# Designing a minibinder against a Bacillus group-specific protein

The target is a group-specific protein from Bacillus.

Target sequence: MGTEMKINRYKGTVRDSSSPVLIEKSEQILVQNGQNQYLSMNMEYNKFDIRTIHVTNDKDIESIISIFDKKQNGLQIYKSNQEKKTYDILAIPCEDKDTTSAAHVFIENKGNEPALFTIIIKAVSLQ

Starting binder sequence: QLYLSDIEFKTMALIFGFNGVDSSEAEELWNRGEYEAAQELALKIAKEKGFPESFKRFIRRELQ

Here is the predicted structure of the unmutated complex.
Amino acid sequence: MGTEMKINRYKGTVRDSSSPVLIEKSEQILVQNGQNQYLSMNMEYNKFDIRTIHVTNDKDIESIISIFDKKQNGLQIYKSNQEKKTYDILAIPCEDKDTTSAAHVFIENKGNEPALFTIIIKAVSLQ
Amino acid sequence: QLYLSDIEFKTMALIFGFNGVDSSEAEELWNRGEYEAAQELALKIAKEKGFPESFKRFIRRELQ
């Protein structure tokens, strides 16, 4: 019994013969200067592969955005600073069997004024 | 033996960096074409640094 014919998402073979479902979630949140905020971005699927993370704010202020695959004790799958705001060549498999499948976003406004942050995550379902 | 794709390996290295972990030795092995050694080292680092099982499972690929 060979393993090479098994469903294997990492060799460019789709585990499910169905077409993958494209997921795009966009959220906005106002963060006051000097404050931290949390945002749960529900991906609607319990297994997904993140392809693109895009983060902006309307004041172009200094900020730190961190994204985790779990709210507590999660893997940090994204950290932005002032130099790179978009990652669009990603392959981050996410699965959370214990909670609602979401990307957990933490935003630090390091600037001197309130800013409206926009978080865009594009993914594909793994099921 | 299944290996990560180049994109997946680079994503893995980014995740190490996001978490303050140096993965340069594994990256050098990968760039030389030593894919199995690179992935074995990455898994060792993930275990030593206490990374979640989801990330370690991602690195642990089954033979094809």
């Amino acid at each position: 019994m060979g393993t090479e014919m098994k469903i294997n998402r990492y060799k460019g073979t789709v585990r499910d013969s169905s077409s993958p479902v494209l997921i795009e979630k966009s959220e906005q949140i106002l963060v006051q200067n000097g404050q931290n905020q949390y945002l749960s971005m529900n991906m609607e699927y319990n297994k997904f592969d993140i392809r693109t993370i895009h983060v902006t704010n309307d004041k172009d202020i200094e900020s730190i955005i961190s994204i985790f695959d779990k709210k507590q004790n999660g893997l940090q799958i994204y950290k932005s600073n002032q130099e790179k705001k978009t990652y669009d060549i990603l392959a981050i498999p996410c699965e959370d069997k214990d909670t609602t499948s979401a990307a957990h976003v933490f935003i630090e406004n390091k600037g001197n004024e309130p800013a409206l942050f926009t978080i865009i995550i594009k993914a594909v379902s793994l099921q | 033996q299944l290996y990560l794709s180049d994109i997946e390996f680079k994503t893995m290295a980014l995740i190490f960096g996001f978490n303050g972990v140096d993965s340069s030795e594994a990256e050098e092995l990968w760039n030389r074409g030593e894919y199995e050694a690179a992935q074995e080292l990455a898994l060792k680092i993930a275990k030593e640094k206490g990374f979640p099982e989801s990330f370690k499972r991602f690195i642990r690929r089954e033979l094809q």

All structures and binding outcomes here are computational predictions, and none has been measured.

1. S54Y ranks better than the starting design. In helix 4 of the binder, the small Ser54 only grazes target Asp69, whereas tyrosine reaches target Leu75 and Pro93, and covering that nonpolar surface probably explains the gain. The binder also shifts: its Phe18 gains a backbone hydrogen bond to target Gln76, its Arg57 trades a salt bridge with target Glu95 for one with Asp69, and its Pro52 and Phe55 leave target Leu75. This variant becomes the baseline.

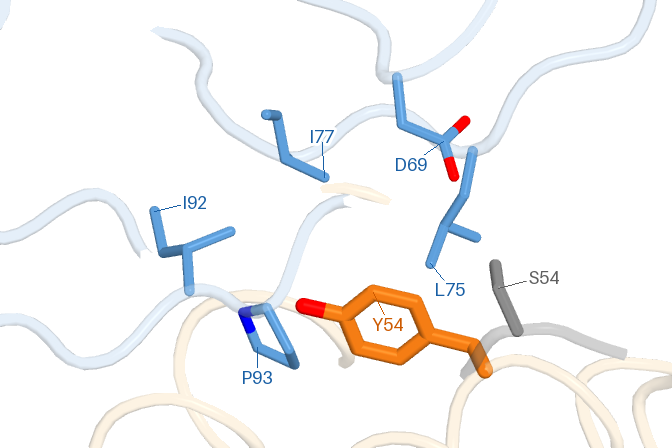
S54Y near target Asp69, Leu75 and Pro93, with the old side chain in gray, the new one in orange and target residues in blue. In every panel, a dashed line is a polar contact in that particular model; the text counts only contacts that most of the models share.

2. I15N+R61T comes out far behind the baseline in the prediction. Binder Ile15, in helix 1, sits against target Leu75, Ile77 and Ile92, while binder Arg61, in helix 4, has no stable partner. The variant cannot be placed reliably on the target, so its contacts are unknown. A polar asparagine facing that hydrophobic patch is the likelier problem, though the mutations are not tested separately. Neither is kept.

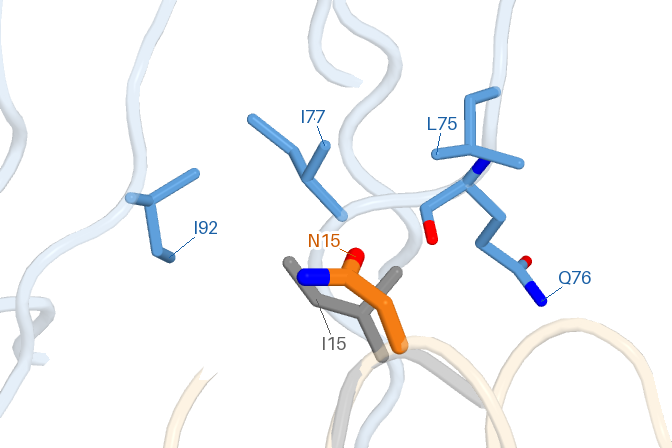
I15N, laid onto the baseline's pose, with target Leu75, Gln76, Ile77 and Ile92.

3. With T11S+Y54F, predicted binding is essentially unchanged. Serine at binder position 11, in helix 1, preserves threonine's hydrogen bond to the backbone of target Ala91 but loses touch with Ile92. Phenylalanine at binder position 54 still meets target Leu75, though no longer Pro93, and the pose moves. The threonine methyl and tyrosine hydroxyl seem dispensable in this setting, but removing them brings no advantage, so the baseline stays.

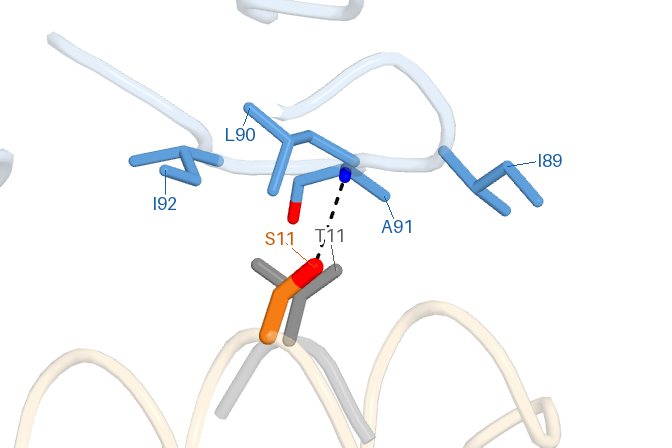
T11S beside target Ile89, Leu90, Ala91 and Ile92.

4. L63E is expected to hurt binding and is dropped. Position 63 lies in the binder's C-terminal loop, where neither leucine nor glutamate makes a lasting contact with the target, so there is no direct explanation. The effect may be indirect: the pose changes, binder Phe18 loses its backbone hydrogen bond to target Gln76, and binder Tyr54 comes away from target Pro93.

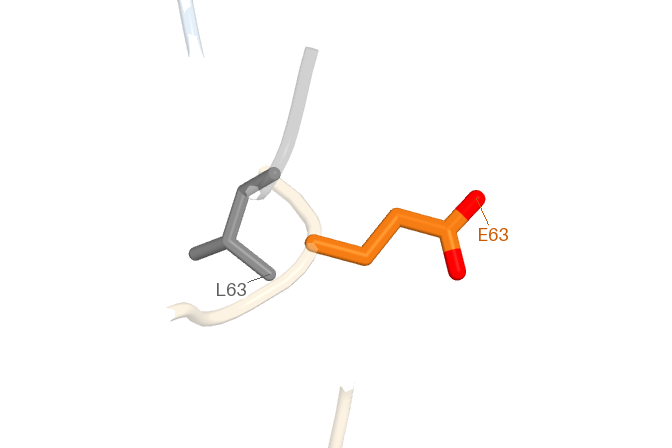
L63E, with the old binder laid onto the new pose and no target residue close enough to draw.

5. F18Q ranks far worse than the baseline. From helix 1, the binder's Phe18 lays its ring against target Ile77, Tyr78, Lys79 and Tyr87. With glutamine there, the prediction finds no convincing arrangement of the complex. This single mutation shows how sensitive the position is, probably because a flexible, polar amide cannot replace a broad aromatic face. Phenylalanine stays.

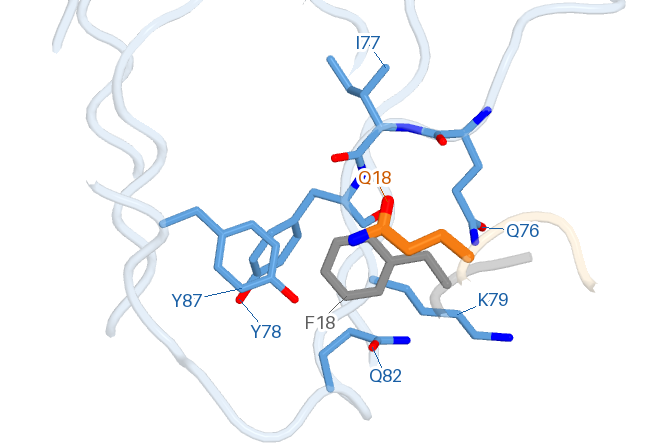
F18Q among target Ile77, Tyr78, Lys79 and Tyr87.

6. N19H+R61M is predicted to weaken binding greatly. Binder Asn19, in helix 1, rests against target Gln76 and hydrogen bonds to its backbone, while binder Arg61 holds no consistent contact. The variant's position on the target is too uncertain to interpret. Histidine's bulkier ring may fail to reproduce asparagine's bonding geometry, although a contribution from R61M cannot be excluded. Both are discarded.

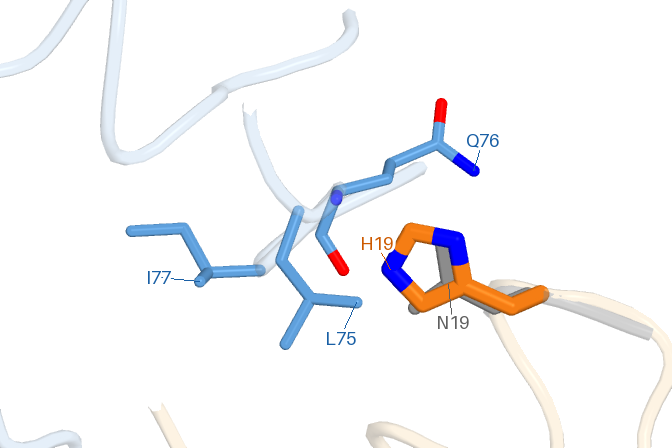
N19H, superimposed on the baseline's pose, beside target Leu75, Gln76 and Ile77.

7. F18D+R60S falls far behind in the prediction, and the baseline stands. No dependable pose emerges. Binder Arg60, in helix 4, has no regular target partner to lose, but aspartate at binder position 18 puts a short, charged group where a ring covered target Ile77, Tyr78, Lys79 and Tyr87. Given the result for F18Q, losing that ring is the more plausible cause, and the nearby lysine's positive charge apparently offers no rescue.

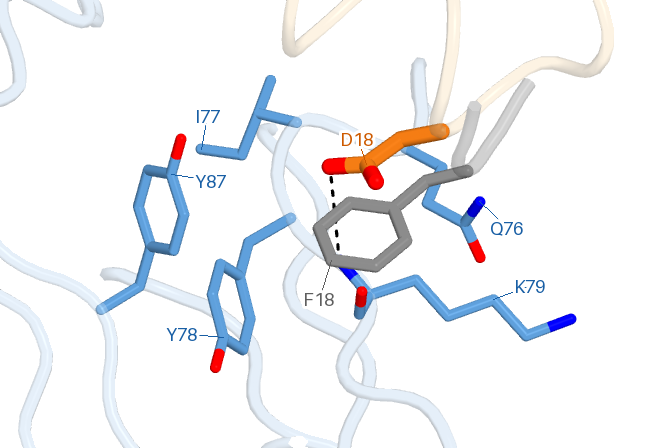
F18D with target Gln76, Ile77, Tyr78, Lys79 and Tyr87.

8. For N19Q+R57M, predicted binding is sharply reduced. In the baseline, binder Asn19 bonds to the backbone of target Gln76. Binder Arg57, in helix 4, forms a salt bridge with target Asp69, bonds to the backbone of Pro93 and lies against Glu95. Glutamine's extra carbon could misplace the amide, and methionine offers neither arginine's charge nor its hydrogen bond donors. Without a trustworthy pose, either or both could be responsible, and neither carries forward.

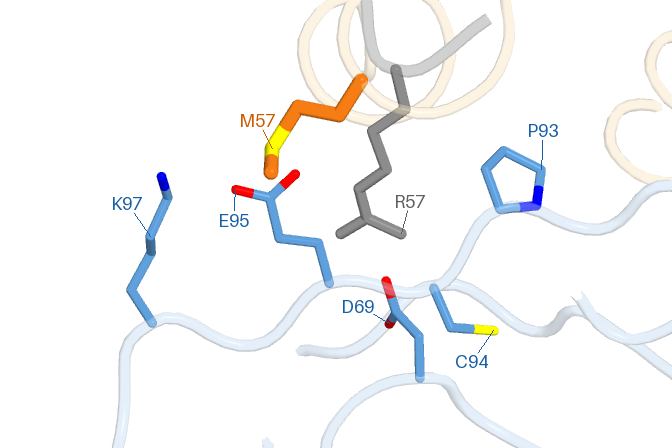
R57M, laid onto the baseline's pose, near target Asp69, Pro93 and Glu95.

9. I15K ranks far worse and is set aside. Lysine brings a charge to the spot where binder Ile15 nestles among target Leu75, Ile77 and Ile92, and the binder no longer docks in a well-defined way. Burying a charge without a partner is costly. Together with the variant containing I15N, this suggests that the patch needs a hydrophobic side chain.

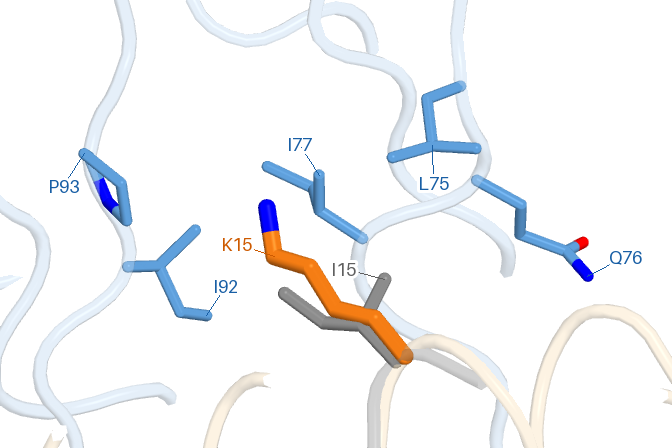
I15K, overlaid on the baseline's pose, facing target Leu75, Ile77 and Ile92.

10. F18Q+L63T is expected to hurt binding badly. The binder again gives up the ring that contacts target Ile77, Tyr78, Lys79 and Tyr87, and again its placement is unresolved. Binder Leu63 has no firm contact in the baseline. Since F18Q alone causes a large drop, this variant says little about threonine in the terminal loop except that it does not compensate. The baseline is unchanged.

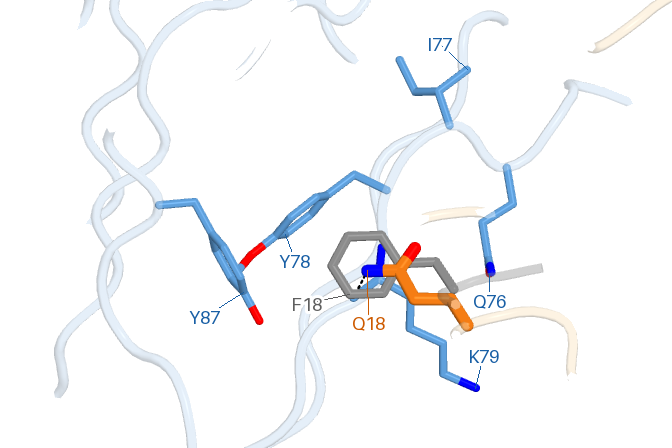
F18Q next to target Gln76, Ile77, Tyr78, Lys79 and Tyr87.

11. F18Y+K56L comes out far ahead in the prediction. Tyrosine keeps an aromatic ring at binder position 18 and lies along target Gln76 through Lys79, though the Tyr87 contact and the backbone hydrogen bond to Gln76 disappear. Binder position 56, in helix 4, has no steady partner before or after. As the pose shifts, binder Pro52 returns to target Leu75, and binder Tyr54 leaves that leucine to touch target Cys94 and hydrogen bond to Asp69. Binder Leu14 also leaves target Tyr87, and binder Arg57 loses its salt bridge to target Asp69. The new seating may account for the gain, but neither mutation can take sole credit. Both enter the baseline.

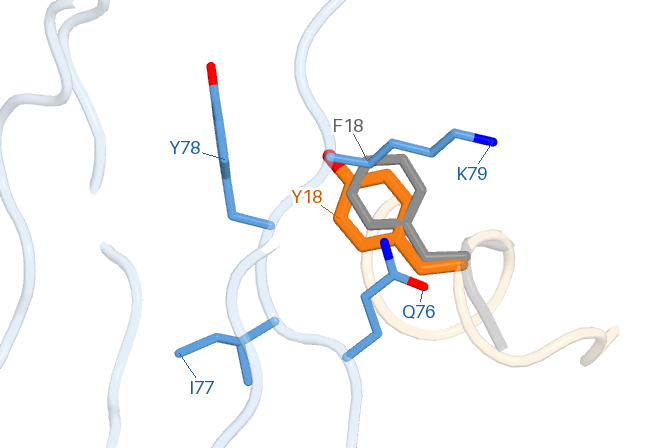
F18Y, with the old binder laid onto the new pose, alongside target Gln76 through Lys79.

12. Y18L+F58L ranks far worse than the new baseline and is not kept. Leucine at binder position 18 still reaches target Gln76 through Lys79. At position 58, in the binder's helix 4, leucine retains the contact with target Pro93 but loses Arg15, and the pose moves. Such similar contacts hardly explain so large a drop, although leucines may cover the same residues less fully than flat rings do.

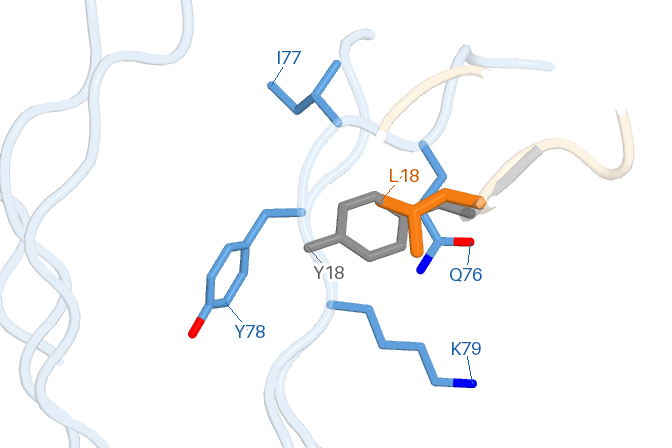
Y18L against target Gln76, Ile77, Tyr78 and Lys79.

13. Y18N+N19G is predicted to weaken binding severely. Asparagine at binder position 18 hydrogen bonds to the backbone of target Gln76 but abandons Ile77, Tyr78 and Lys79. Glycine removes binder Asn19's hold on target Leu75 and Gln76, and may also loosen helix 1. Elsewhere, binder Phe55 parts from target Leu75, and binder Leu63 from target Arg15. The replacement hydrogen bond seems a poor trade for so much lost surface, and the baseline stays.

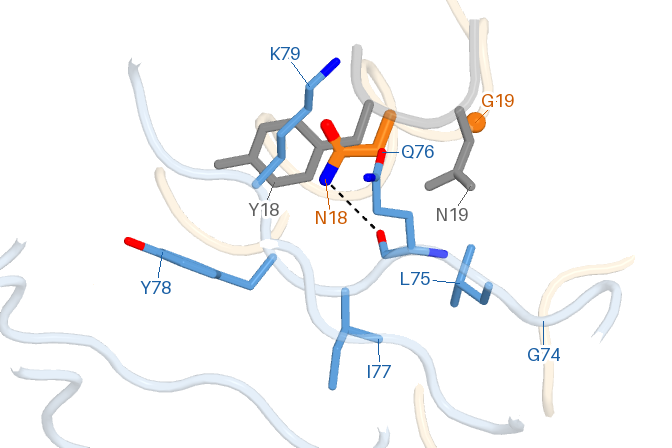
Y18N+N19G along the target stretch from Gly74 to Lys79.

14. With T11S+F51L, predicted binding is reduced. Serine at binder position 11 bonds to the backbone of target Ala91 but lacks threonine's contact with Ile92. In a binder loop, Phe51 rests on target Leu75, which leucine only brushes. The pose shifts, taking binder Phe58 and Leu63 away from target Arg15. Because T11S was tolerated in variant 3, F51L is the stronger suspect, though the baseline was different then. Neither is retained.

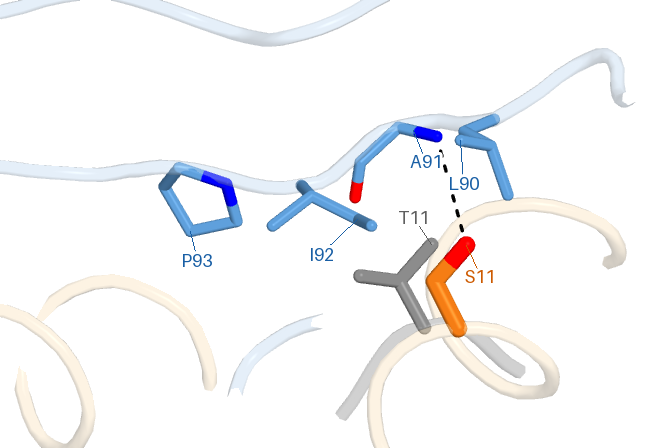
T11S near target Leu90, Ala91, Ile92 and Pro93.

15. T11N+E62Y is expected to help binding, and the pair joins the baseline. Asparagine at binder position 11 keeps threonine's contacts with target Ala91 and Ile92, extends to Leu90 and hydrogen bonds to the Ala91 backbone. Position 62, in the binder's terminal loop, makes no persistent contact with either side chain. In the adjusted pose, binder Tyr18 bonds to the backbone of target Lys79, while binder Phe55 leaves target Leu75 and binder Phe58 and Leu63 leave target Arg15. The added hydrogen bonds could explain the gain, but an indirect effect of E62Y is also possible.

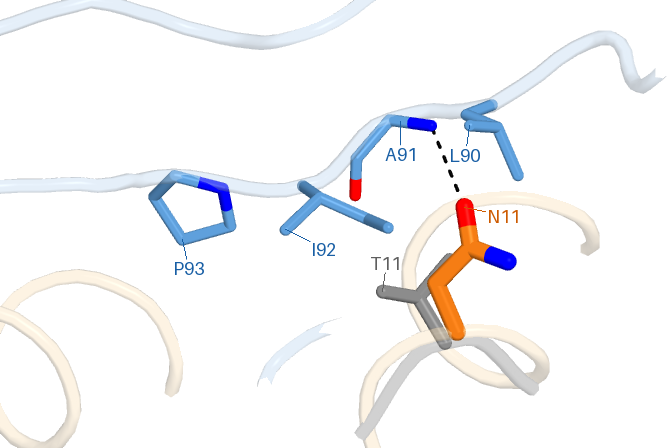
T11N beside target Leu90, Ala91, Ile92 and Pro93.

16. N11I+Y18L comes out behind in the prediction. Isoleucine at binder position 11 still touches target Leu90, Ala91 and Ile92, but its side chain cannot hydrogen bond. Leucine at binder position 18 loses target Ile77 and the bond to the Lys79 backbone. Binder Ile7 also lifts off target Ile89 and Leu90, although binder Phe55 regains target Leu75. Nonpolar contact alone appears not to make up for these losses, and both mutations are dropped.

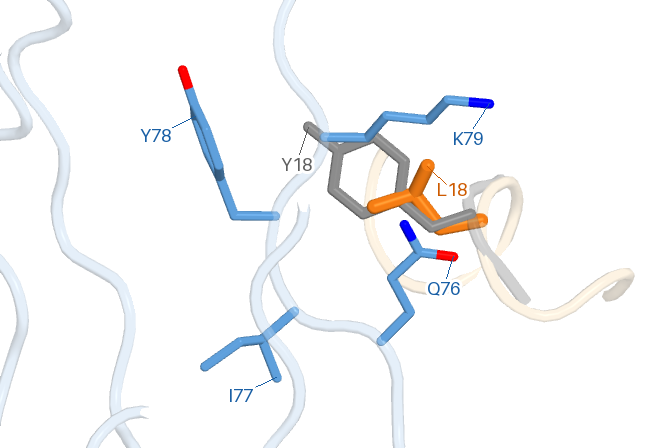
Y18L with target residues Gln76 through Lys79.

17. N11S+E36K ranks about level with the baseline, which stays in place. Serine at binder position 11 gives up target Leu90 and Ile92 but keeps the contact and backbone hydrogen bond with Ala91. The charge reversal at position 36, in the binder's helix 3, involves no stable target contact. Unless the mutations offset each other, the hydrogen bond seems to matter more here than asparagine's extra reach.

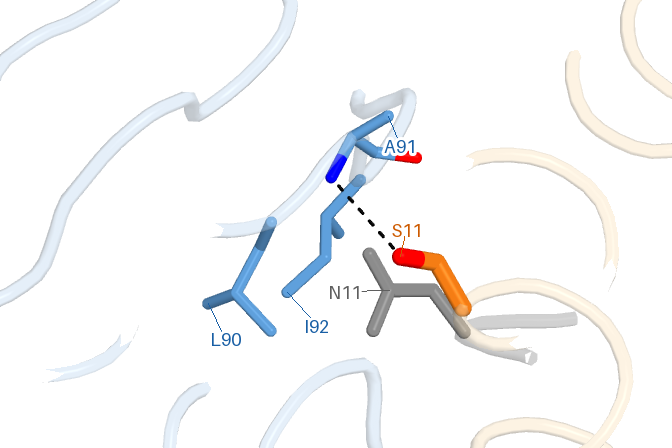
N11S next to target Leu90, Ala91 and Ile92.

18. Y18T+P52Y ranks far worse and is not adopted. Threonine is probably too short to replace binder Tyr18 along target Gln76 through Lys79 or to reach the Lys79 backbone. Replacing binder Pro52, which touches target Leu75, also swaps a rigid loop residue for a bulky one. The complex cannot be modelled with confidence, so the cause is unsettled, but the result fits the other variants that lose the ring at position 18.

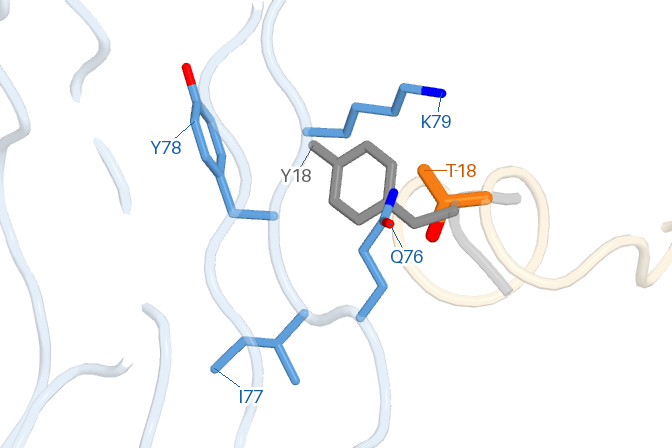
Y18T beside target Gln76, Ile77, Tyr78 and Lys79.

The best design overall is variant 15, which carries T11N+F18Y+S54Y+K56L+E62Y. It ranks far better than the starting design, and its interface is predicted with confidence.

Final binder sequence: QLYLSDIEFKNMALIFGYNGVDSSEAEELWNRGEYEAAQELALKIAKEKGFPEYFLRFIRRYLQ

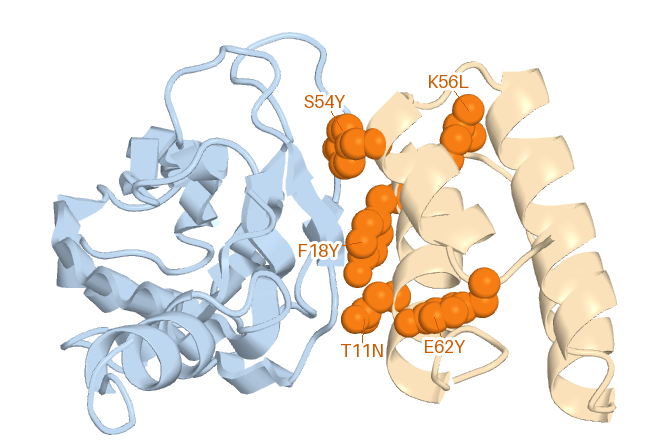
The whole final complex, with the target in pale blue, the binder in pale orange and side chains that differ from the start as orange spheres.

The predictions favor a binder that covers this target's hydrophobic patches and hydrogen bonds to the exposed backbone beside them. In the binder's helix 1, that means an aromatic ring at position 18, tyrosine in the best design, lying along target Gln76 through Lys79. Binder position 15 suits a hydrophobic residue such as isoleucine against target Leu75 and Ile77. At binder position 11, a small polar side chain such as asparagine or serine can bond to the backbone of target Ala91, and binder Asn19 does the same at target Gln76, though both positions were only varied alongside others. Binder Ile7 extends the contact to target Ile89 and Leu90.

In the binder's helix 4, the predictions favor an aromatic residue over serine at position 54, where the final tyrosine bonds to target Asp69 and lies against Pro93 through Glu95 and Lys97. With less certainty, they support keeping binder Phe51 and Pro52 on target Leu75, binder Phe58 on target Pro93, and binder Arg57 paired with target Glu95, despite the like charge of target Lys47 nearby.

The main things to avoid are polar or charged residues at binder position 15, nonaromatic residues at 18 and, more tentatively, any replacement of Asn19. Positions without a direct contact also deserve care, since glutamate at binder position 63 is enough to reduce predicted binding.